# Side-chain changes in a nanobody against ribosomal protein L17

The starting design is a 125-residue nanobody modelled against a mostly helical surface of 50S ribosomal protein L17 from the Parcubacteria group. All structures and outcomes here are computed, not measured.

Target: MFSIKRKFHRKVGQRRNFVRILAHDLIMHERMETTDARAREVRPVVEKLVTIAKRQQLASLRLLLRRLPVDAANKLYYDIAPKYKERKGGYLRIVKMSGYRKRDAAQKAVVSFV

Starting design: EVQLVESGGGVVQPGRSLRLSCAASGFLLRNVYPHWVRQAPGKGLEWIGNIGRSGVTIYNPSLKSLVTISRDDSTNTLYLQMNSLRAEDTAIYYCARIEAYEDESTGEPSIEEYWGKGTLVTVSS

The two are predicted to dock like this:
């Protein structure tokens, strides 16, 4: 999809902060209802973080701290990622919700850990 | 004051089992991520495993069949059960608390480590 370069002059830093907030919420609740676009944006970010955390080395926790608040970094490293040590990707599922397209409302979806 | 005190070490014969304890004070074990780590004579630190807040345990793959970590929240005590001990399991065993922490005064994230003094396990005939 080529939806980059809209006429909205948003800065990249603001978008990264927003994605970081979404990642934090997804990690802390392990499930999040949001727009389909937001779910698709946050999924690869969090899946990369799971891959980092699965290494279960202290250096991995330091890398998570560059991208997550401490509470989310701890939870991902110690509570979430260990469940996926045998899995090689695909840690998140997105399920679209029906019925939201006719009112100009963004398509809703649920993103969750598998 | 944060304290971790290991106990239960001693001399044990090969093939026997041993359970180590780590009494924590100044914090609740259920709110943190405690670890067991050991150091054999002349060797570096070897991570044994940890337990998450939900009770999910993770073990060093080379030790996974020999050890079990558990936590008793009512006594605020961490346990390490070791089975079928061999001479190579002779080591000082440490209880540790290792986790990401945000410095309240600076707001900067870091990793904090709190270690007990260790308990010596000697496996010998």
């Amino acid at each position: 999809m080529f939806s980059i370069k809209r006429k909205f002059h948003r800065k990249v830093g603001q978008r990264r902060n927003f994605v970081r907030i979404l990642a934090h919420d997804l990690i802390m609740h392990e499930r999040m209802e949001t727009t389909d676009a937001r779910a698709r944006e946050v999924r690869p970010v969090v899946e990369k973080l799971v891959t980092i955390a699965k290494r279960q080395q202290l250096a991995s926790l330091r890398l998570l701290l560059r991208r997550l608040p401490v509470d989310a970094a701890n939870k991902l490293y110690y509570d979430i990622a260990p469940k996926y040590k045998e899995r090689k990707g695909g840690y998140l599922r997105i399920v679209k919700m029906s019925g939201y397209r006719k009112r100009d409302a963004a398509q809703k979806a649920v993103v969750s850990f598998v | 004051e944060v304290q971790l005190v290991e106990s239960g070490g001693g001399v044990v014969q090969p093939g026997r089992s041993l359970r180590l304890s780590c009494a924590a004070s100044g914090f609740l074990l259920r709110n943190v991520y405690p670890h067991w780590v050991r150091q054999a004579p002349g060797k570096g630190l070897e991570w044994i495993g940890n337990i998450g807040r939900s009770g999910v345990t993770i073990y060093n793959p080379s030790l996974k069949s020999l050890v079990t970590i558990s936590r008793d929240d009512s006594t605020n005590t961490l346990y390490l059960q070791m089975n079928s001990l061999r001479a190579e399991d002779t080591a000082i065993y440490y209880c540790a608390r290792i986790e990401a922490y945000e410095d309240e005064s600076t707001g900067e994230p870091s990793i904090e480590e709190y270690w007990g003094k260790g308990t010596l396990v000697t496996v010998s005939s």

Numbering is sequential along each chain, not by an antibody scheme. Binder Y33, H35 and N50 gather around target Y78, while I58 in CDR2 rests on target P82. In CDR3, A100, E102, P109 and I111 cover a largely hydrophobic patch formed by target L58, L61, R62, L65 and V70.

## 1. R53->K, I58->R and E108->T

Binder R53 hydrogen bonds through its backbone to target D79, I58 touches target P82, and E108 has no steady contact. Together, the changes are predicted to strengthen binding greatly, and this becomes the working design.

K53 keeps the backbone bond and T108 remains free. R58 contacts target Q56 and P82 and hydrogen bonds to the backbone of target A53 and Y77. The pose shifts, bringing binder W47, S54 and V56 to target Q56, D79 and P82, respectively. Arginine's reach and hydrogen-bond donors plausibly suit this site, although this design does not isolate it.

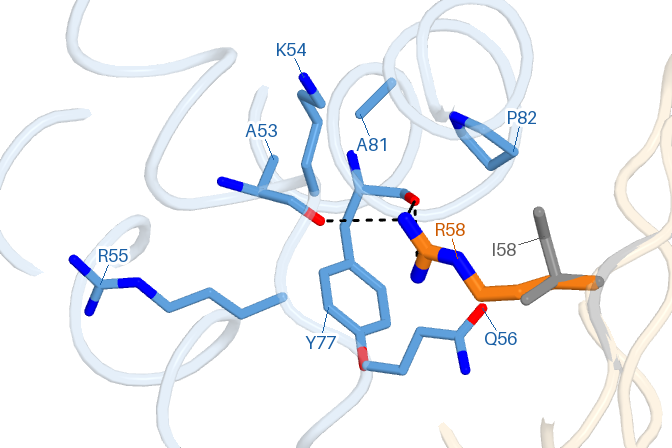
I58->R near target A53, Q56, Y77 and P82, with the old binder laid onto the new pose (old side chain gray, new orange, target blue). Each close-up shows one of several predicted models, with close polar atoms joined by dashes; only those that persist from model to model count as bonds in the text.

## 2. R97->E, E102->Y and I111->M

Binder R97 has no steady partner, E102 meets target V70, and I111 lies against target L58, L61 and R62. The design scores far below the working design.

M111 loses target L58, Y102 only grazes V70, and binder A100 loses target L61. Poorer coverage of the hydrophobic patch may contribute, as may the charge reversal at position 97.

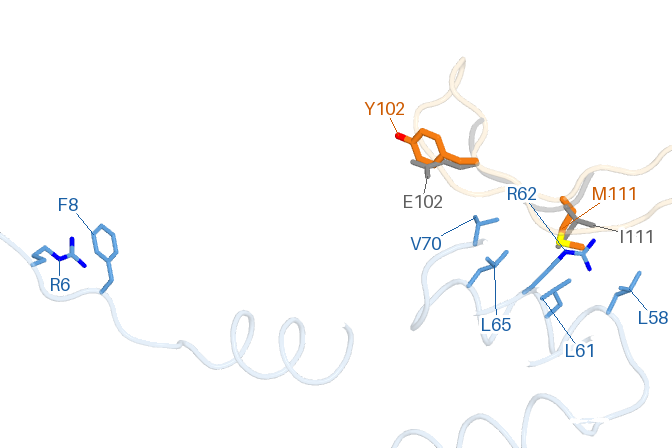
I111->M and E102->Y with target L58, L61, R62 and V70.

## 3. G52->I, E104->D and S110->T

Binder G52 brushes target Y78 and D79, S110 brushes target L65, and E104 makes no lasting contact. These changes are expected to reduce affinity.

I52 now meets target Y78, but the pose moves, separating binder Y33, W47 and N50 from target N74, Q56 and Y78, respectively. Added bulk at position 52 may displace its neighbours.

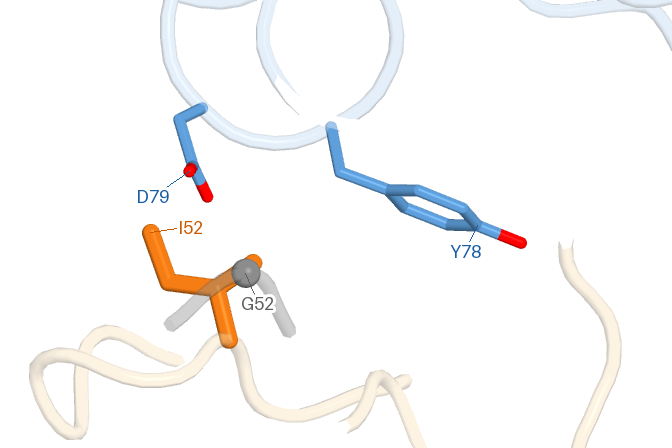
G52->I beside target Y78 and D79.

## 4. R97->L, I98->F and G107->Q

Of these binder residues, only I98 steadily engages the target, touching L58 and making a backbone hydrogen bond to Y78. The combination is predicted to destabilize the complex.

F98 retains both interactions, while binder A100 loses target L61 and Y33 adds packing against target D79. The larger ring may disturb CDR3, but these small differences do not identify a cause.

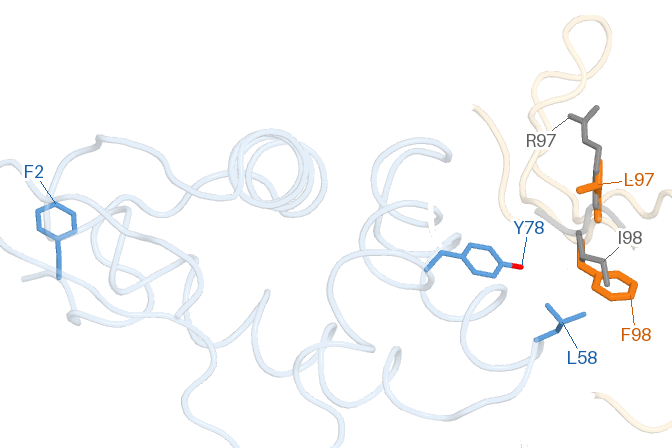
I98->F and R97->L with target F2, L58 and Y78.

## 5. A100->H

Binder A100 nestles among target L61, L65 and V70, its backbone hydrogen bonded to N74. Histidine is predicted to be very harmful.

No reliable pose emerges for the variant. A hydrophobic recess that accommodates a methyl group probably has too little room for a polar ring.

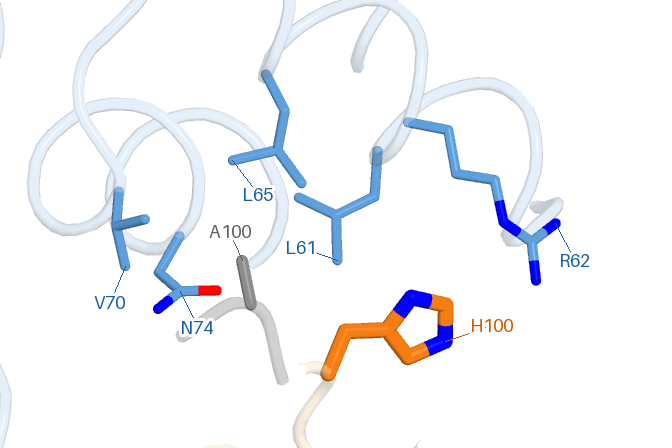
A100->H laid onto the earlier design's pose, among target L61, L65, V70 and N74.

## 6. R58->Y, Y59->G and T106->E

Binder R58 bonds to the backbone of target A53 and Y77, Y59 makes a backbone bond to target Q56, and T106 has no steady partner. Predicted binding weakens sharply.

Y58 lies against target Q56, P82 and K85 without arginine's hydrogen bonds. In the shifted pose, binder G59 and W47 both lack the Q56 contact. Aromatic packing seems a poor substitute for this polar network, though glycine may also loosen the strand.

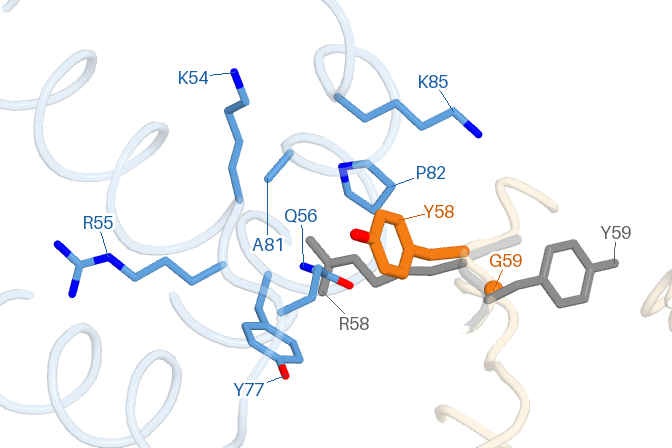
R58->Y and Y59->G near target Q56, Y77, P82 and K85.

## 7. G52->T

Binder G52, which only skims target Y78 and D79, now changes alone. The variant scores below the working design.

T52 makes equally marginal contact, yet the pose shifts and binder Y33, W47 and N50 lose the same contacts as in design 3. Both threonine and isoleucine branch near the backbone, suggesting that this position needs glycine's small size or conformational freedom.

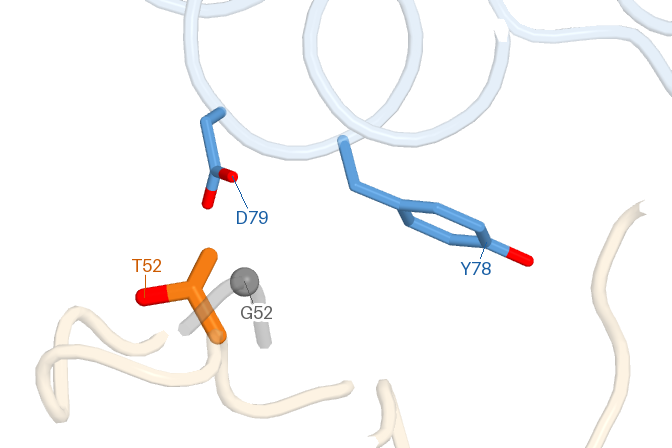
G52->T beside target Y78 and D79.

## 8. H35->F, V56->Y and E99->V

Binder H35 touches and hydrogen bonds to target Y78, V56 rests on target P82 and K83, and E99 grazes target L61, N74 and Y78. The changes are expected to reduce affinity greatly.

The binder cannot be placed with confidence. Phenylalanine cannot supply histidine's hydrogen bond, and tyrosine may crowd target P82, but their effects are not separable.

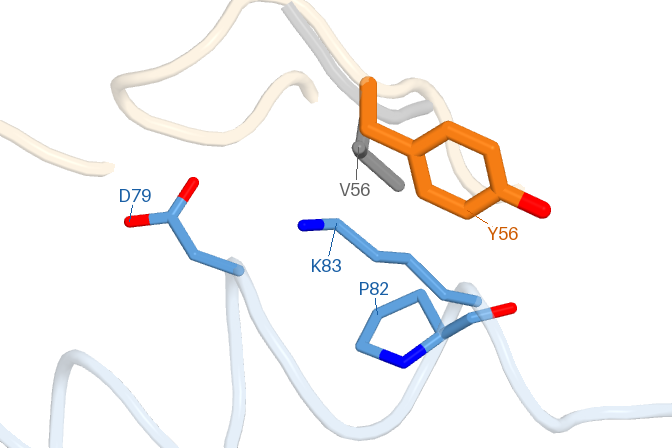
V56->Y laid onto the earlier design's pose, near target D79, P82 and K83.

## 9. R58->I, T108->D and P109->F

Binder R58 bridges the backbone of target A53 and Y77, T108 is free, and P109 lightly touches target L65 and V70. This set is predicted to weaken binding.

In a shifted pose, D108 and F109 form new contacts across target F8, H9 and R10, and binder E102 makes a salt bridge to R10. However, I58 lacks arginine's bonds, and binder Y33 and S54 lose theirs to target D79. The new contacts apparently do not repay these losses.

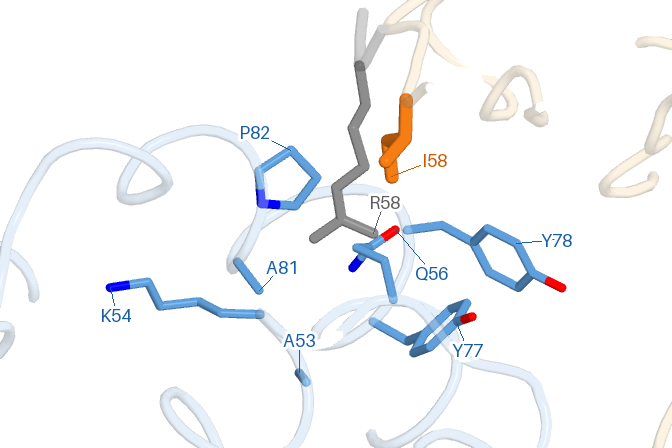
R58->I with target A53, Q56, Y77, Y78 and P82.

## 10. E102->Y

Binder E102 lies against target V70. Tyrosine is predicted to be harmless, scoring about level with the working design, and is not carried forward.

Y102 keeps the V70 contact, which suggests that the negative charge is dispensable. This change alone is therefore unlikely to explain design 2.

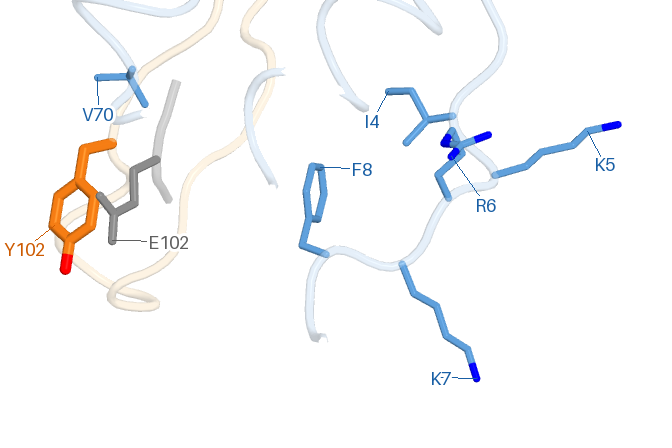
E102->Y near target R6, F8 and V70.

## 11. N50->Y, R58->Q and I98->M

Binder N50 touches target Y78, R58 bonds to the backbone of target A53 and Y77, and I98 engages target L58 and Y78. The changes are predicted to be harmful.

Y50 gains hydrogen bonds to target Q56 and the Y78 backbone, and M98 preserves isoleucine's contacts. Q58 retains only target P82, however, and binder Y33, W47 and K53 lose interactions as the pose moves. Glutamine may be too short to replace arginine, or the new tyrosine may displace the binder.

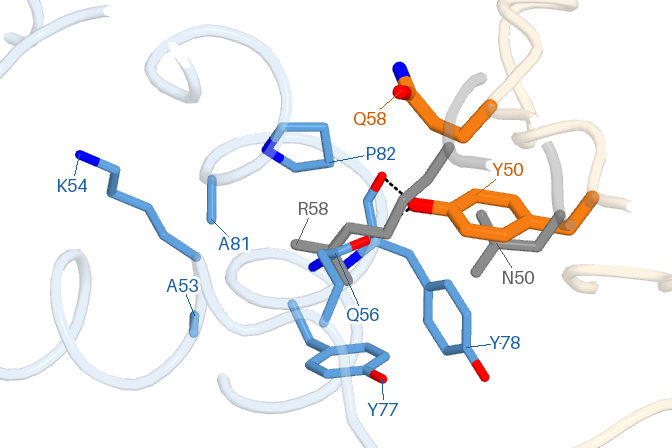
R58->Q and N50->Y with target Q56, Y77, Y78 and P82.

## 12. A100->F, E102->Y and I111->L

Binder A100 sits among target L61, L65 and V70, E102 also meets V70, and I111 covers target L58, L61 and R62. The design is predicted to destabilize the complex severely.

Its binding geometry is uncertain. Given designs 5 and 10, crowding by a ring at position 100 is the likeliest reason, although L111 may contribute.

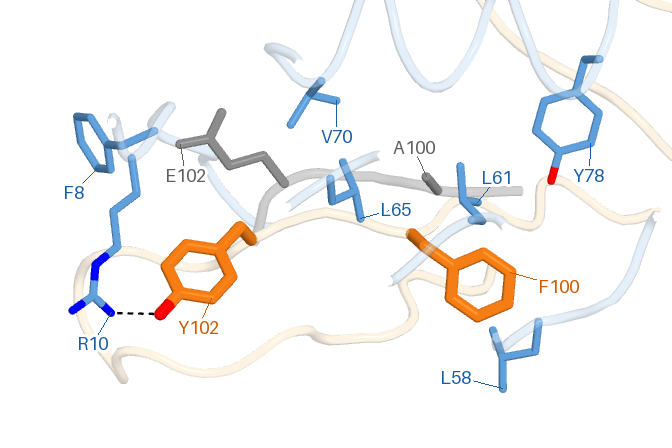
A100->F and E102->Y with target L61, L65, V70 and Y78.

## 13. Y33->N, I98->F and A100->S

Binder Y33 contacts target N74, Y78 and D79, I98 meets target L58 and Y78, and A100 occupies the hydrophobic recess. This combination scores far below the working design.

No dependable pose is found. Asparagine removes a broad aromatic surface and serine brings a hydroxyl into nonpolar surroundings, either of which could compound any strain from F98.

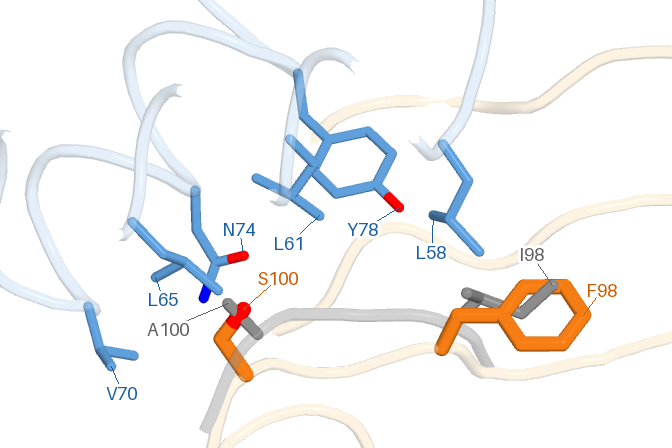
A100->S and I98->F laid onto the earlier design's pose, near target L58, L61, V70 and Y78.

## 14. R58->I

Binder R58, which touches target Q56 and P82 and bonds to the A53 and Y77 backbone, returns to its starting identity. A large reduction in affinity is expected.

I58 keeps only P82. The pose shifts, parting binder W47 from target Q56 and breaking the bonds from binder S54 to target D79. This isolated reversal supports arginine as the main source of the gain in design 1, probably because it holds CDR2 in position.

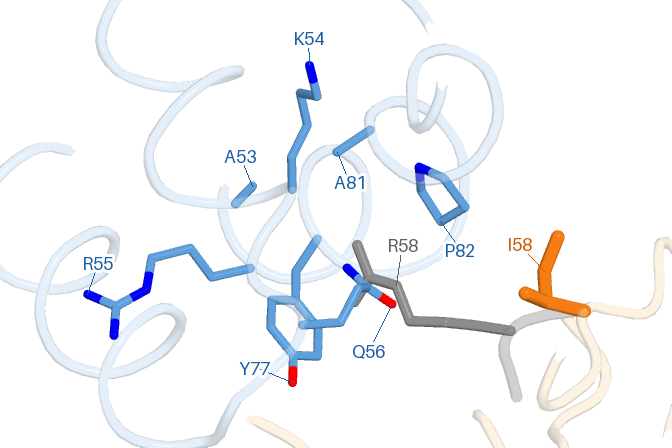
R58->I near target A53, Q56, Y77 and P82.

## 15. Y59->F, I98->F and P109->L

Binder Y59 makes a backbone bond to target Q56, I98 contacts target L58 and Y78, and P109 skims target L65 and V70. The changes are predicted to weaken binding drastically.

Without a trustworthy pose, contacts cannot explain the result. Losing proline's rigidity while enlarging position 98 might alter the shape of CDR3.

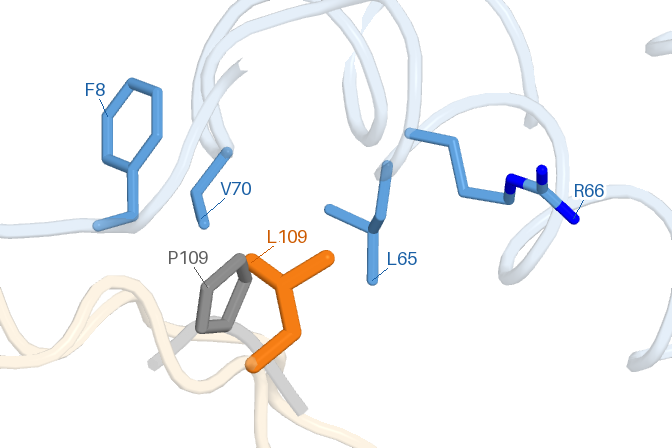
P109->L laid onto the earlier design's pose, near target F8, L65, R66 and V70.

## 16. I98->L

Binder I98 presses against target L58 and forms a backbone bond to target Y78. With leucine, the design scores far below the working design.

L98 keeps the bond but loses target L58. Binder S54 also loses a hydrogen bond to target D79, although binder Y33 and R58 gain contacts. Since the two isomers are equal in size, the position of the branch appears to matter.

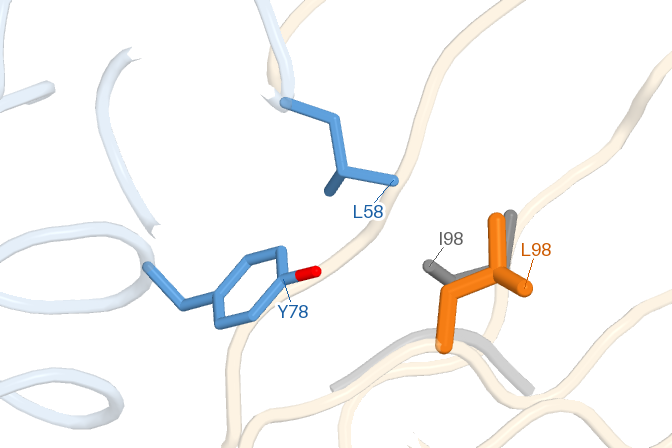
I98->L with target L58 and Y78.

## 17. E112->R

Binder E112 in CDR3 has no steady contact with the target. Arginine is expected to enhance affinity, and the change enters the working design.

R112 has no steady contact either, and binder Y33 loses its hydrogen bond to target D79. The contacts therefore do not explain the gain, though an indirect effect on the loop is possible.

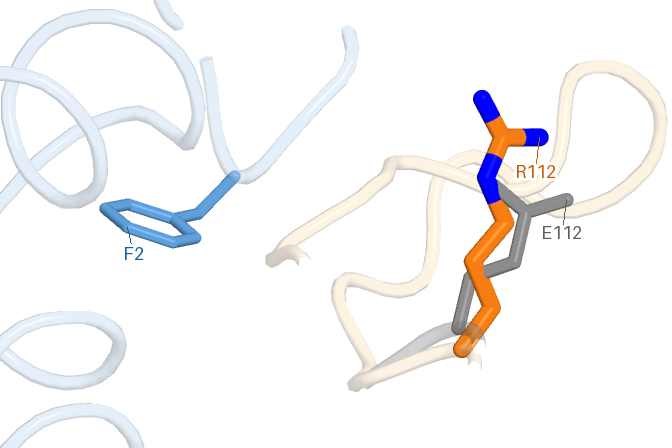
E112->R with target F2.

## The final design and what the target favors

Design 17 is the best overall, carrying R53->K, I58->R, E108->T and E112->R. It scores far above the starting design, and its interface is predicted with moderate confidence.

Final design: EVQLVESGGGVVQPGRSLRLSCAASGFLLRNVYPHWVRQAPGKGLEWIGNIGKSGVTRYNPSLKSLVTISRDDSTNTLYLQMNSLRAEDTAIYYCARIEAYEDESTGTPSIREYWGKGTLVTVSS

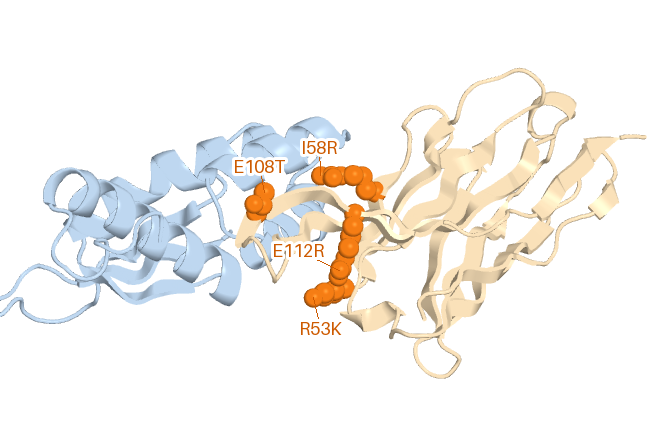
The final complex, with the target pale blue, the binder pale orange and side chains that differ from the start as orange spheres.

The predictions favor arginine at binder position 58, where a long hydrogen-bond donor reaches the backbone of target A53 and Y77. Around target Y78, they favor retaining the binder's aromatic Y33, hydrogen-bonding H35 and compact N50, although these are changed only in combinations. The target's hydrophobic patch is best served by a beta-branched isoleucine at binder position 98 and a small alanine at 100, with I111 alongside. Binder position 102 accepts glutamate or tyrosine, and arginine is preferred to glutamate at 112 for reasons that remain unclear.

In the binder, the predictions argue against branched residues in place of G52, rings at position 100, leucine at 98, and giving up the hydrogen bonds of R58 for packing alone.